The starting design is a helical minibinder of 64 residues that rests its first and third helices against the target, a DUF1905 domain-containing protein from Actinomycetes. Every structure and change in binding described here is computed, not measured.

Target sequence: MAEVKVARDRIDIEFGRWERTWTGRGRVTVPLAAVDGAACVDRPLRVPRGTRRGCHVSGVAKIGVWGLVRGPRRLVAVRRGRPGLHLTLNRELAGDDFDEIVVSHRDAAGLTRRIHRAAADRRGRT

Starting binder sequence: DLYEEAFDYMDELEKSPDPEKVIKKMKKATKKYLPEFYKFLLKMLKASNFDKEVIELVEKIFNQ

Structure prediction before any mutation:
Amino acid sequence: MAEVKVARDRIDIEFGRWERTWTGRGRVTVPLAAVDGAACVDRPLRVPRGTRRGCHVSGVAKIGVWGLVRGPRRLVAVRRGRPGLHLTLNRELAGDDFDEIVVSHRDAAGLTRRIHRAAADRRGRT
Amino acid sequence: DLYEEAFDYMDELEKSPDPEKVIKKMKKATKKYLPEFYKFLLKMLKASNFDKEVIELVEKIFNQ
Repeated sequence: MAEVKVARDRIDIEFGRWERTWTGRGRVTVPLAAVDGAACVDRPLRVPRGTRRGCHVSGVAKIGVWGLVRGPRRLVAVRRGRPGLHLTLNRELAGDDFDEIVVSHRDAAGLTRRIHRAAADRRGRT
Repeated sequence: DLYEEAFDYMDELEKSPDPEKVIKKMKKATKKYLPEFYKFLLKMLKASNFDKEVIELVEKIFNQ
């Protein structure tokens, strides 16, 4: 399961070693300036749709990249039974090929609040 | 259910310094799901590129 750290100016996401087989990367760093939105979603499996490259166990888990042809391109590591952190990104500022990142985390709500607070603090400095 | 447990044990198995202990624990906890749990777990371990040594331990312990 992915680990997520919210720093002053960035979000660090580290995937589990076996998840790396499907996501194609072990770690993603997102500048807070690139985050257009953050939410805690109760049913993260419902977020990724469309064509994919990765692991899909119906109703249980999605790990990989979704939206290859249409819609937002999403980097995904989500499982049933856990809430998800859903990030909407400005692709140019993020420096990566994803419009969204969706990861399951037991404390997705706490992570969402910390991201909102860090963004507000950053806006107060500018 | 058996799928959620498989992914939780895969996480635990990768993090543990003692994989044999984890495999014995999961066999006991998932007895009610056999053989379906074992088949799914092996498929996922192989597809997710787990170390061959670990996969062989799973096969050994589950077939005891």

Along the binder's first helix, Phe7, Met10 and Glu14 gather around the target's Trp18, while the binder's Asp1, Glu4, Asp8 and Asp11 form salt bridges to a patch made of target Arg79, Arg80 and Arg82. From the third helix, Phe40 meets target Val57, and Ala47 and Ser48 meet target Trp22. The following loop brings Phe50 against target Trp18.

Does changing the binder's phenylalanine 40 to leucine push affinity up or down? Down, and a long way, according to the prediction. Phe40 sits on the third helix against target Val57, and with leucine there the binder has no reliable modelled position. Leucine is also hydrophobic, so the size or flat shape of the ring may be what matters.

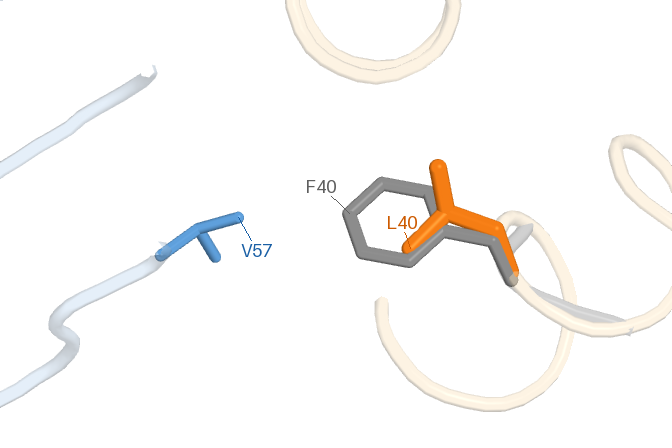
Phenylalanine 40 to leucine, overlaid on the earlier pose beside target Val57, with the old side chain gray, the new one orange and the target's residues blue. Throughout, dashed lines are the polar contacts of just the one model drawn; the discussion ignores those that don't recur across predictions.

Is there any benefit from changing glutamate 4 to lysine? Yes, a predicted benefit, and this candidate becomes the best design so far. Glu4, on the first helix, lies against target Arg80 and forms a salt bridge with it, whereas lysine only grazes target Val60, Arg80 and Gly81. Giving up a salt bridge would normally look costly, and these contacts do not explain the gain.

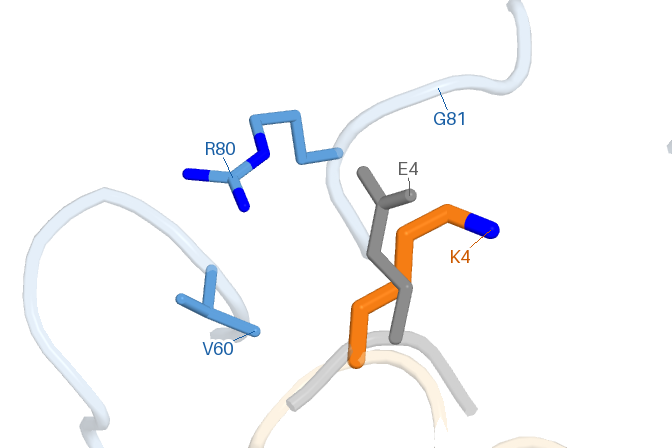
Glutamate 4 to lysine, with target Val60, Arg80 and Gly81.

What do aspartate 1 to glutamate, phenylalanine 7 to valine and phenylalanine 50 to isoleucine together do to affinity? They sharply reduce it in the prediction. Beforehand, Asp1 pairs with target Arg80, Phe7 nestles among target Trp18, Val57, Val60, Ala61 and Arg79, and Phe50 leans on the same tryptophan. The candidate cannot be placed with confidence. Losing the aromatic rings is a plausible cause, though no substitution is isolated.

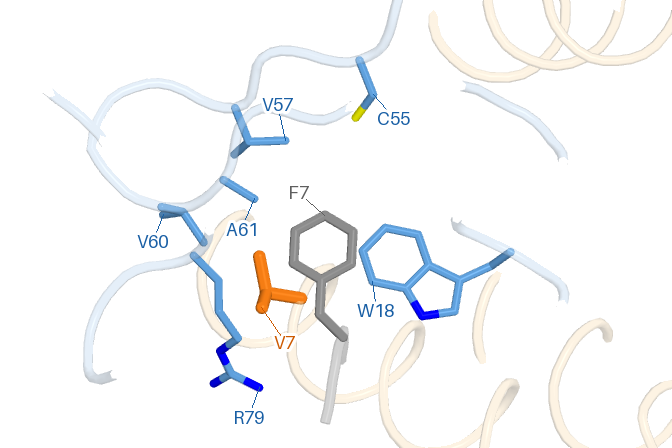
Phenylalanine 7 to valine, among target Trp18, Val57, Val60, Ala61 and Arg79.

Does combining leucine 2 to histidine, glutamate 36 to lysine and alanine 47 to arginine favour binding or disfavour it? It favours predicted binding, and all three are carried forward. Positions 2 and 36, on the first and third helices, make no lasting contact with the target before or after. Arg47 rests on target Trp22, as alanine does. A long, positive side chain can suit an aromatic face, but the credit belongs to the set.

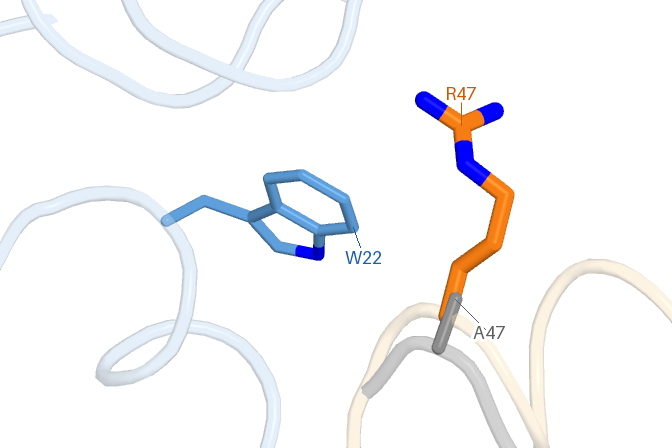
Alanine 47 to arginine, beside target Trp22.

Imagine a candidate that differs from the best design so far only by methionine 10 to phenylalanine. How would its affinity compare? It is predicted to be far lower. Met10 reaches from the first helix to target Trp18, and the candidate finds no convincing fit. A rigid ring may be unable to follow a surface that flexible methionine can.

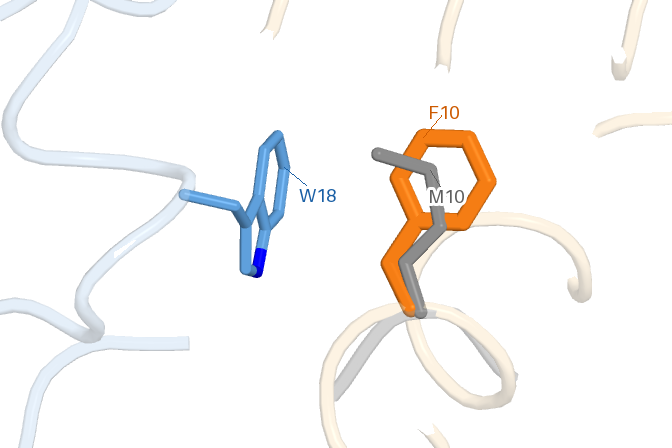
Methionine 10 to phenylalanine, beside target Trp18.

If a candidate with asparagine 49 to glycine were built, would it beat the best design so far? Probably not: they are predicted to be about even, so asparagine stays. This loop residue only brushes target Thr21, and glycine keeps no regular contact, which suggests that the side chain contributes little.

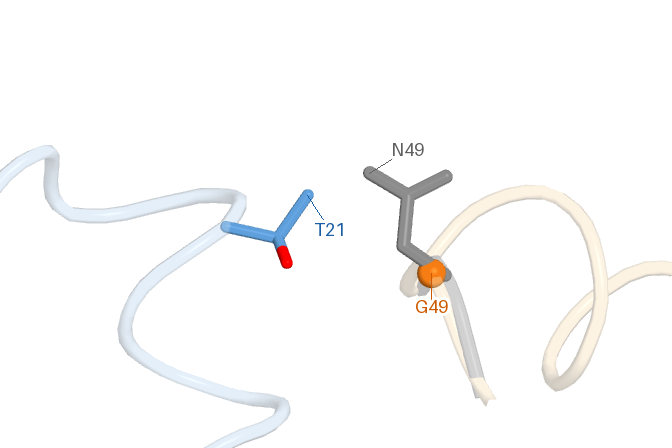
Asparagine 49 to glycine, near target Thr21.

Which way does tyrosine 3 to lysine move affinity, up or down? Up, in the prediction, making this the best design so far. Tyrosine, near the start of the first helix, hardly reaches target Val60, while lysine settles against it, presumably through the hydrocarbon part of its side chain. Elsewhere, binder Phe7 gains packing against target Val57 and a backbone hydrogen bond to target Arg79, and binder Asp51 gains a salt bridge with target Arg17. The benefit may come from better seating across the interface.

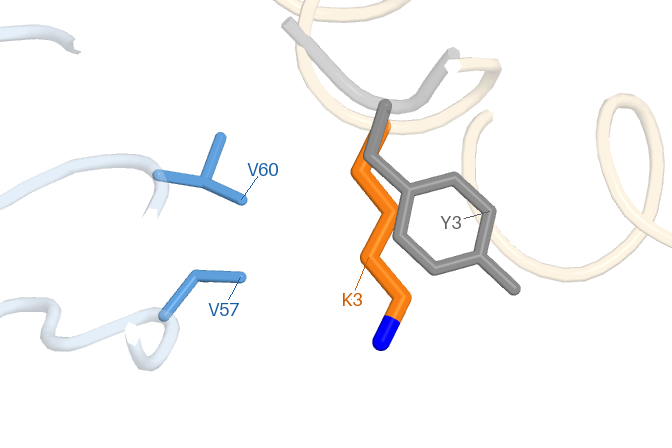
Tyrosine 3 to lysine, with target Val57 and Val60.

Does binding gain anything from aspartate 1 to arginine, aspartate 11 to lysine and methionine 44 to leucine? No, the set is a large predicted liability, and its placement is uncertain. Asp1 and Asp11 normally pair with target Arg80 and Arg79, while Met44, on the third helix, skims target Trp22 and Cys55. Positive charges facing those arginines probably turn attraction into repulsion, although the three effects cannot be separated.

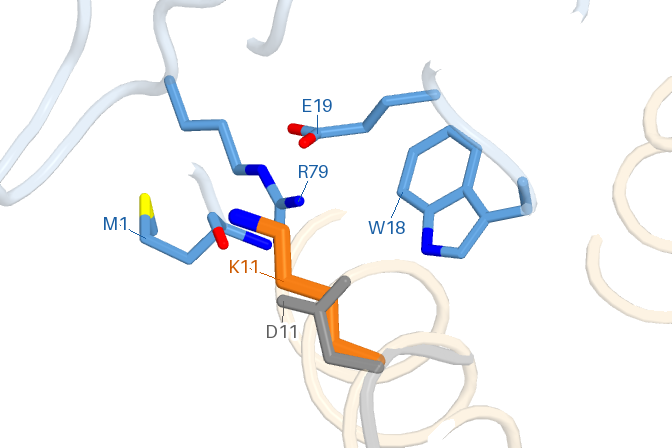
Aspartate 11 to lysine, overlaid on the earlier pose with target Met1, Trp18, Glu19 and Arg79.

What does serine 48 to leucine do to affinity? It greatly reduces the computed affinity. At the end of the third helix, Ser48 tucks against target Trp18, hydrogen bonds to target Trp22 and uses its backbone to bond to target Thr21. No dependable arrangement emerges for leucine, which lacks the hydroxyl and may be too bulky here.

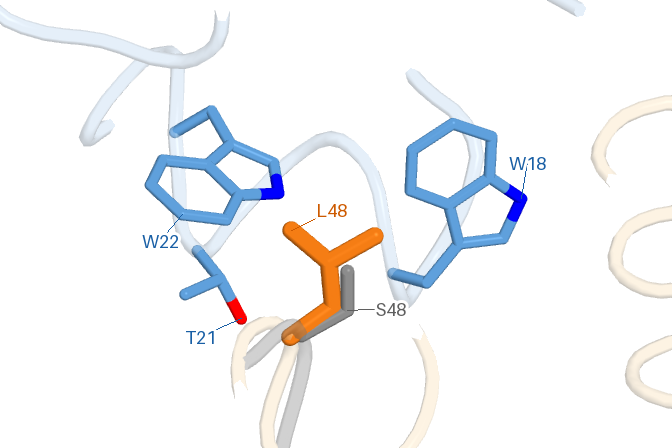
Serine 48 to leucine, overlaid on the earlier pose with target Trp18, Thr21 and Trp22.

Is binding favoured or disfavoured by methionine 10 to glutamate? Strongly disfavoured, the prediction says. Methionine offers target Trp18 a nonpolar surface, and with glutamate the complex is no longer well defined. Burying a charge against the ring is probably costly. With phenylalanine also faring poorly, this position appears sensitive to both shape and polarity.

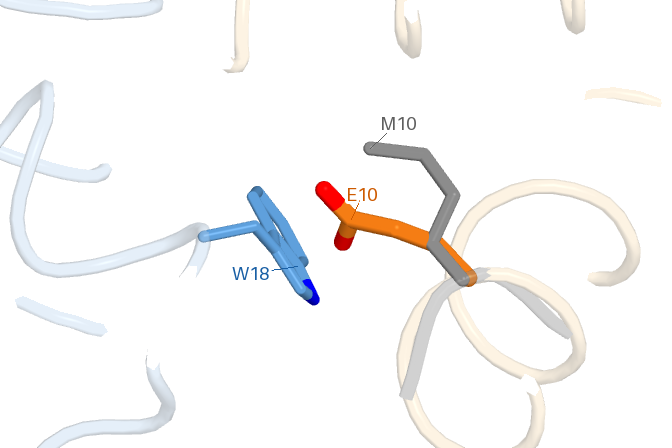
Methionine 10 to glutamate, overlaid on the earlier pose beside target Trp18.

Suppose the only change is glutamate 14 to tyrosine. How would affinity compare with the best design so far? It is expected to be much lower. Both side chains reach from the first helix to lie against target Arg17 and Trp18, but only glutamate hydrogen bonds to their backbone. The salt bridge from binder Asp51 to target Arg17 also disappears. Packing alone seems a poor replacement for a carboxylate that can accept bonds from backbone amides.

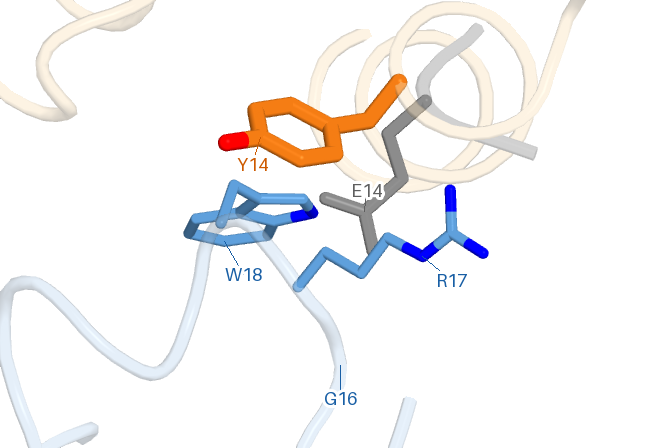
Glutamate 14 to tyrosine, with target Gly16, Arg17 and Trp18.

Would a candidate carrying lysine 3 to tyrosine, phenylalanine 7 to isoleucine and methionine 10 to leucine outdo the best design so far? Probably not: its predicted binding falls far short. Tyr3 makes only glancing contact with target Val57 and Val60. Ile7 still meets target Trp18 and Arg79, but loses target Val57, Val60 and Ala61 along with the backbone hydrogen bond. Leu10 stays against target Trp18.

Elsewhere, binder Met44 gains contact with target Cys55, but binder Asp11 comes close to the similarly charged target Glu19, and binder Asp51 loses its salt bridge. A poorly filled pocket at position 7 would also fit the earlier valine result, though neither substitution is tested alone.

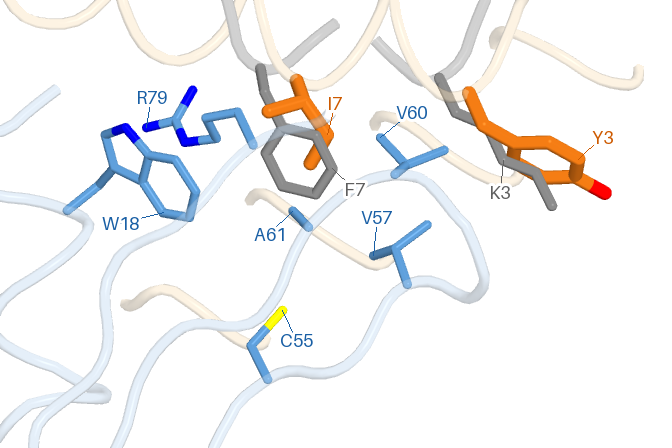
Phenylalanine 7 to isoleucine and lysine 3 to tyrosine, with target Trp18, Val57, Val60, Ala61 and Arg79.

Would you expect aspartate 1 to tryptophan to send affinity up or down? The prediction is steeply down. At the binder's tip, aspartate forms a salt bridge with target Arg80, whereas tryptophan finds no consistent partner. That charge pair may help hold the end of the chain in place.

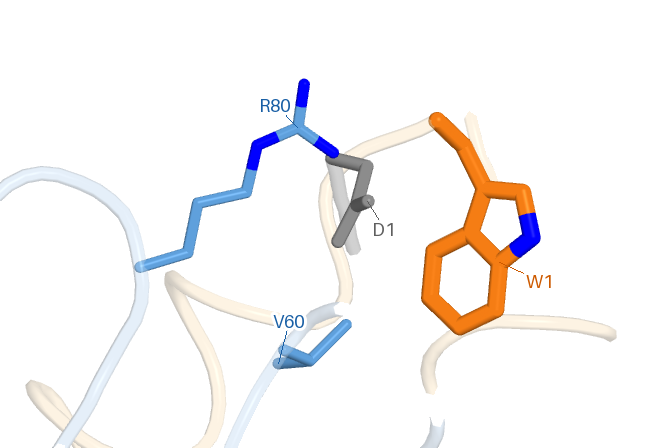
Aspartate 1 to tryptophan, with target Val60 and Arg80.

Is there a binding benefit from serine 48 to phenylalanine? None: it is a major predicted liability. The ring touches target Trp18, Trp22, Cys55 and Ile63, and the backbone bond to target Thr21 survives, but serine's hydrogen bond to target Trp22 is gone. Binder Arg47 trades target Trp22 for Cys55, binder Phe7 loses target Val57, and binder Asp11 gains packing against target Trp18. As with leucine, extra bulk seems unable to make up for a small, hydrogen-bonding side chain.

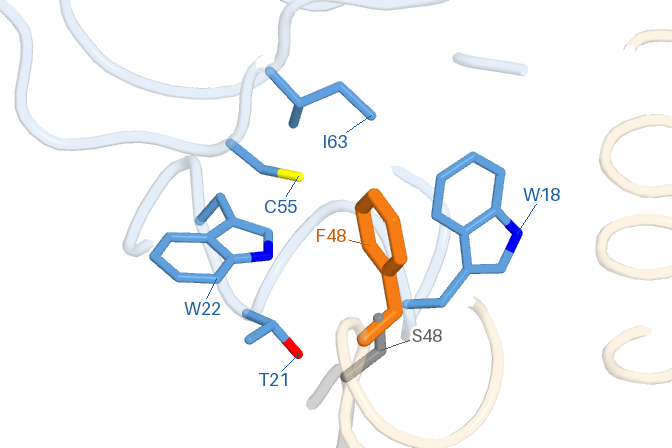
Serine 48 to phenylalanine, with target Trp18, Thr21, Trp22, Cys55 and Ile63.

How does aspartate 11 to methionine affect affinity? It lowers modelled affinity by a wide margin. From the first helix, Asp11 hydrogen bonds to target Trp18 and the backbone of target Met1, and pairs with target Arg79. Methionine cannot reproduce that polar network, which probably explains why this candidate has no clear binding position.

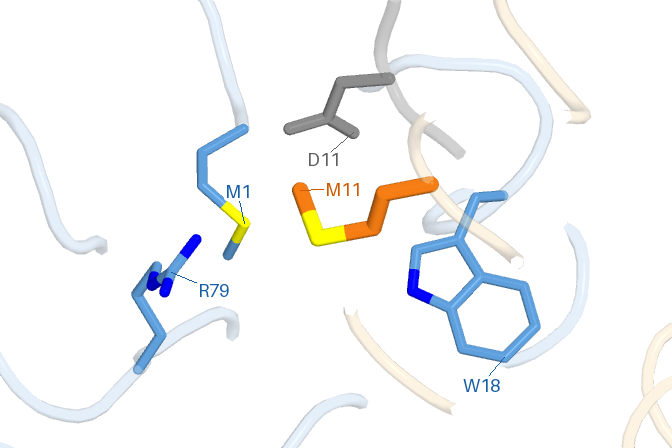
Aspartate 11 to methionine, with target Met1, Trp18 and Arg79.

Does phenylalanine 40 to methionine favour binding or disfavour it? It heavily disfavours predicted binding. With the ring that rests on target Val57 replaced, it is unclear how the binder sits. Methionine and leucine both fall short here, suggesting that hydrophobic character alone is not enough.

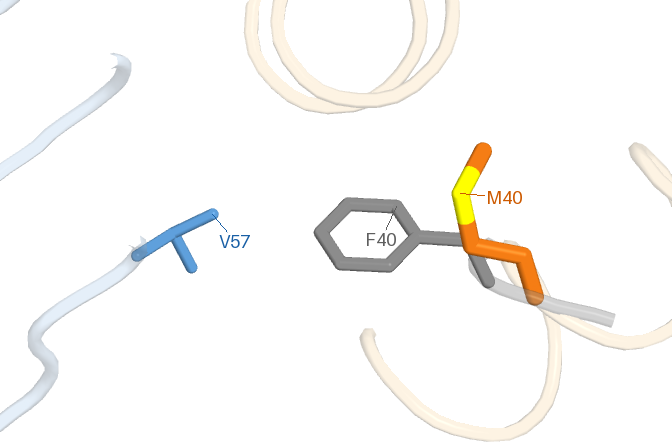
Phenylalanine 40 to methionine, beside target Val57.

The best design overall carries leucine 2 to histidine, tyrosine 3 to lysine, glutamate 4 to lysine, glutamate 36 to lysine and alanine 47 to arginine. It is predicted to bind far better than the starting design, with a confidently modelled interface.

Final binder sequence: DHKKEAFDYMDELEKSPDPEKVIKKMKKATKKYLPKFYKFLLKMLKRSNFDKEVIELVEKIFNQ

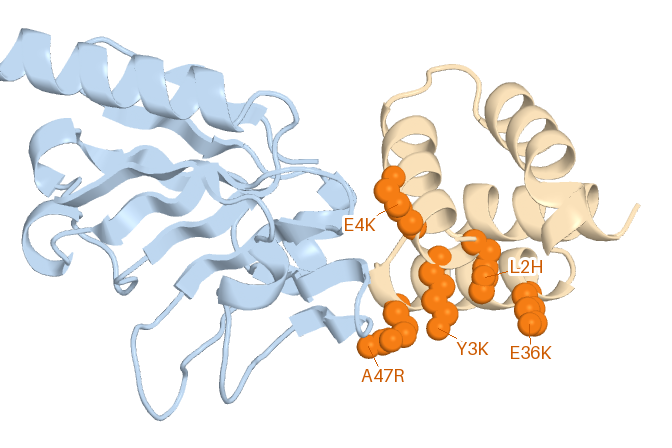
The whole final complex, with the target pale blue, the binder pale orange and the side chains that differ from the start as orange spheres.

For this target, the predictions favour a closely fitted hydrophobic centre. On the binder, that means flexible Met10 against target Trp18 and aromatic Phe40 against target Val57. Phe7, which spans the pocket from target Trp18 to Val60, and Phe50 also look worth keeping, though their evidence comes from combined substitutions.

Around that centre, they favour specific polar side chains on the binder: Asp1 for target Arg80, Asp11 for target Met1, Trp18 and Arg79, Glu14 for the backbone of target Arg17 and Trp18, and small Ser48 for target Trp22. Binder Asp8, Lys15 and Asp51 add salt bridges to target Arg79, Glu3 and Arg17 respectively, though none is tested directly.

The room for predicted improvement lies at the edges, with lysines at binder positions 3 and 4 and, as a group, His2, Lys36 and Arg47. That is no general case for positive charge. The predictions argue against removing the acids at positions 1, 11 and 14, shrinking the central rings, or trading a well-placed hydrogen bond for hydrophobic bulk.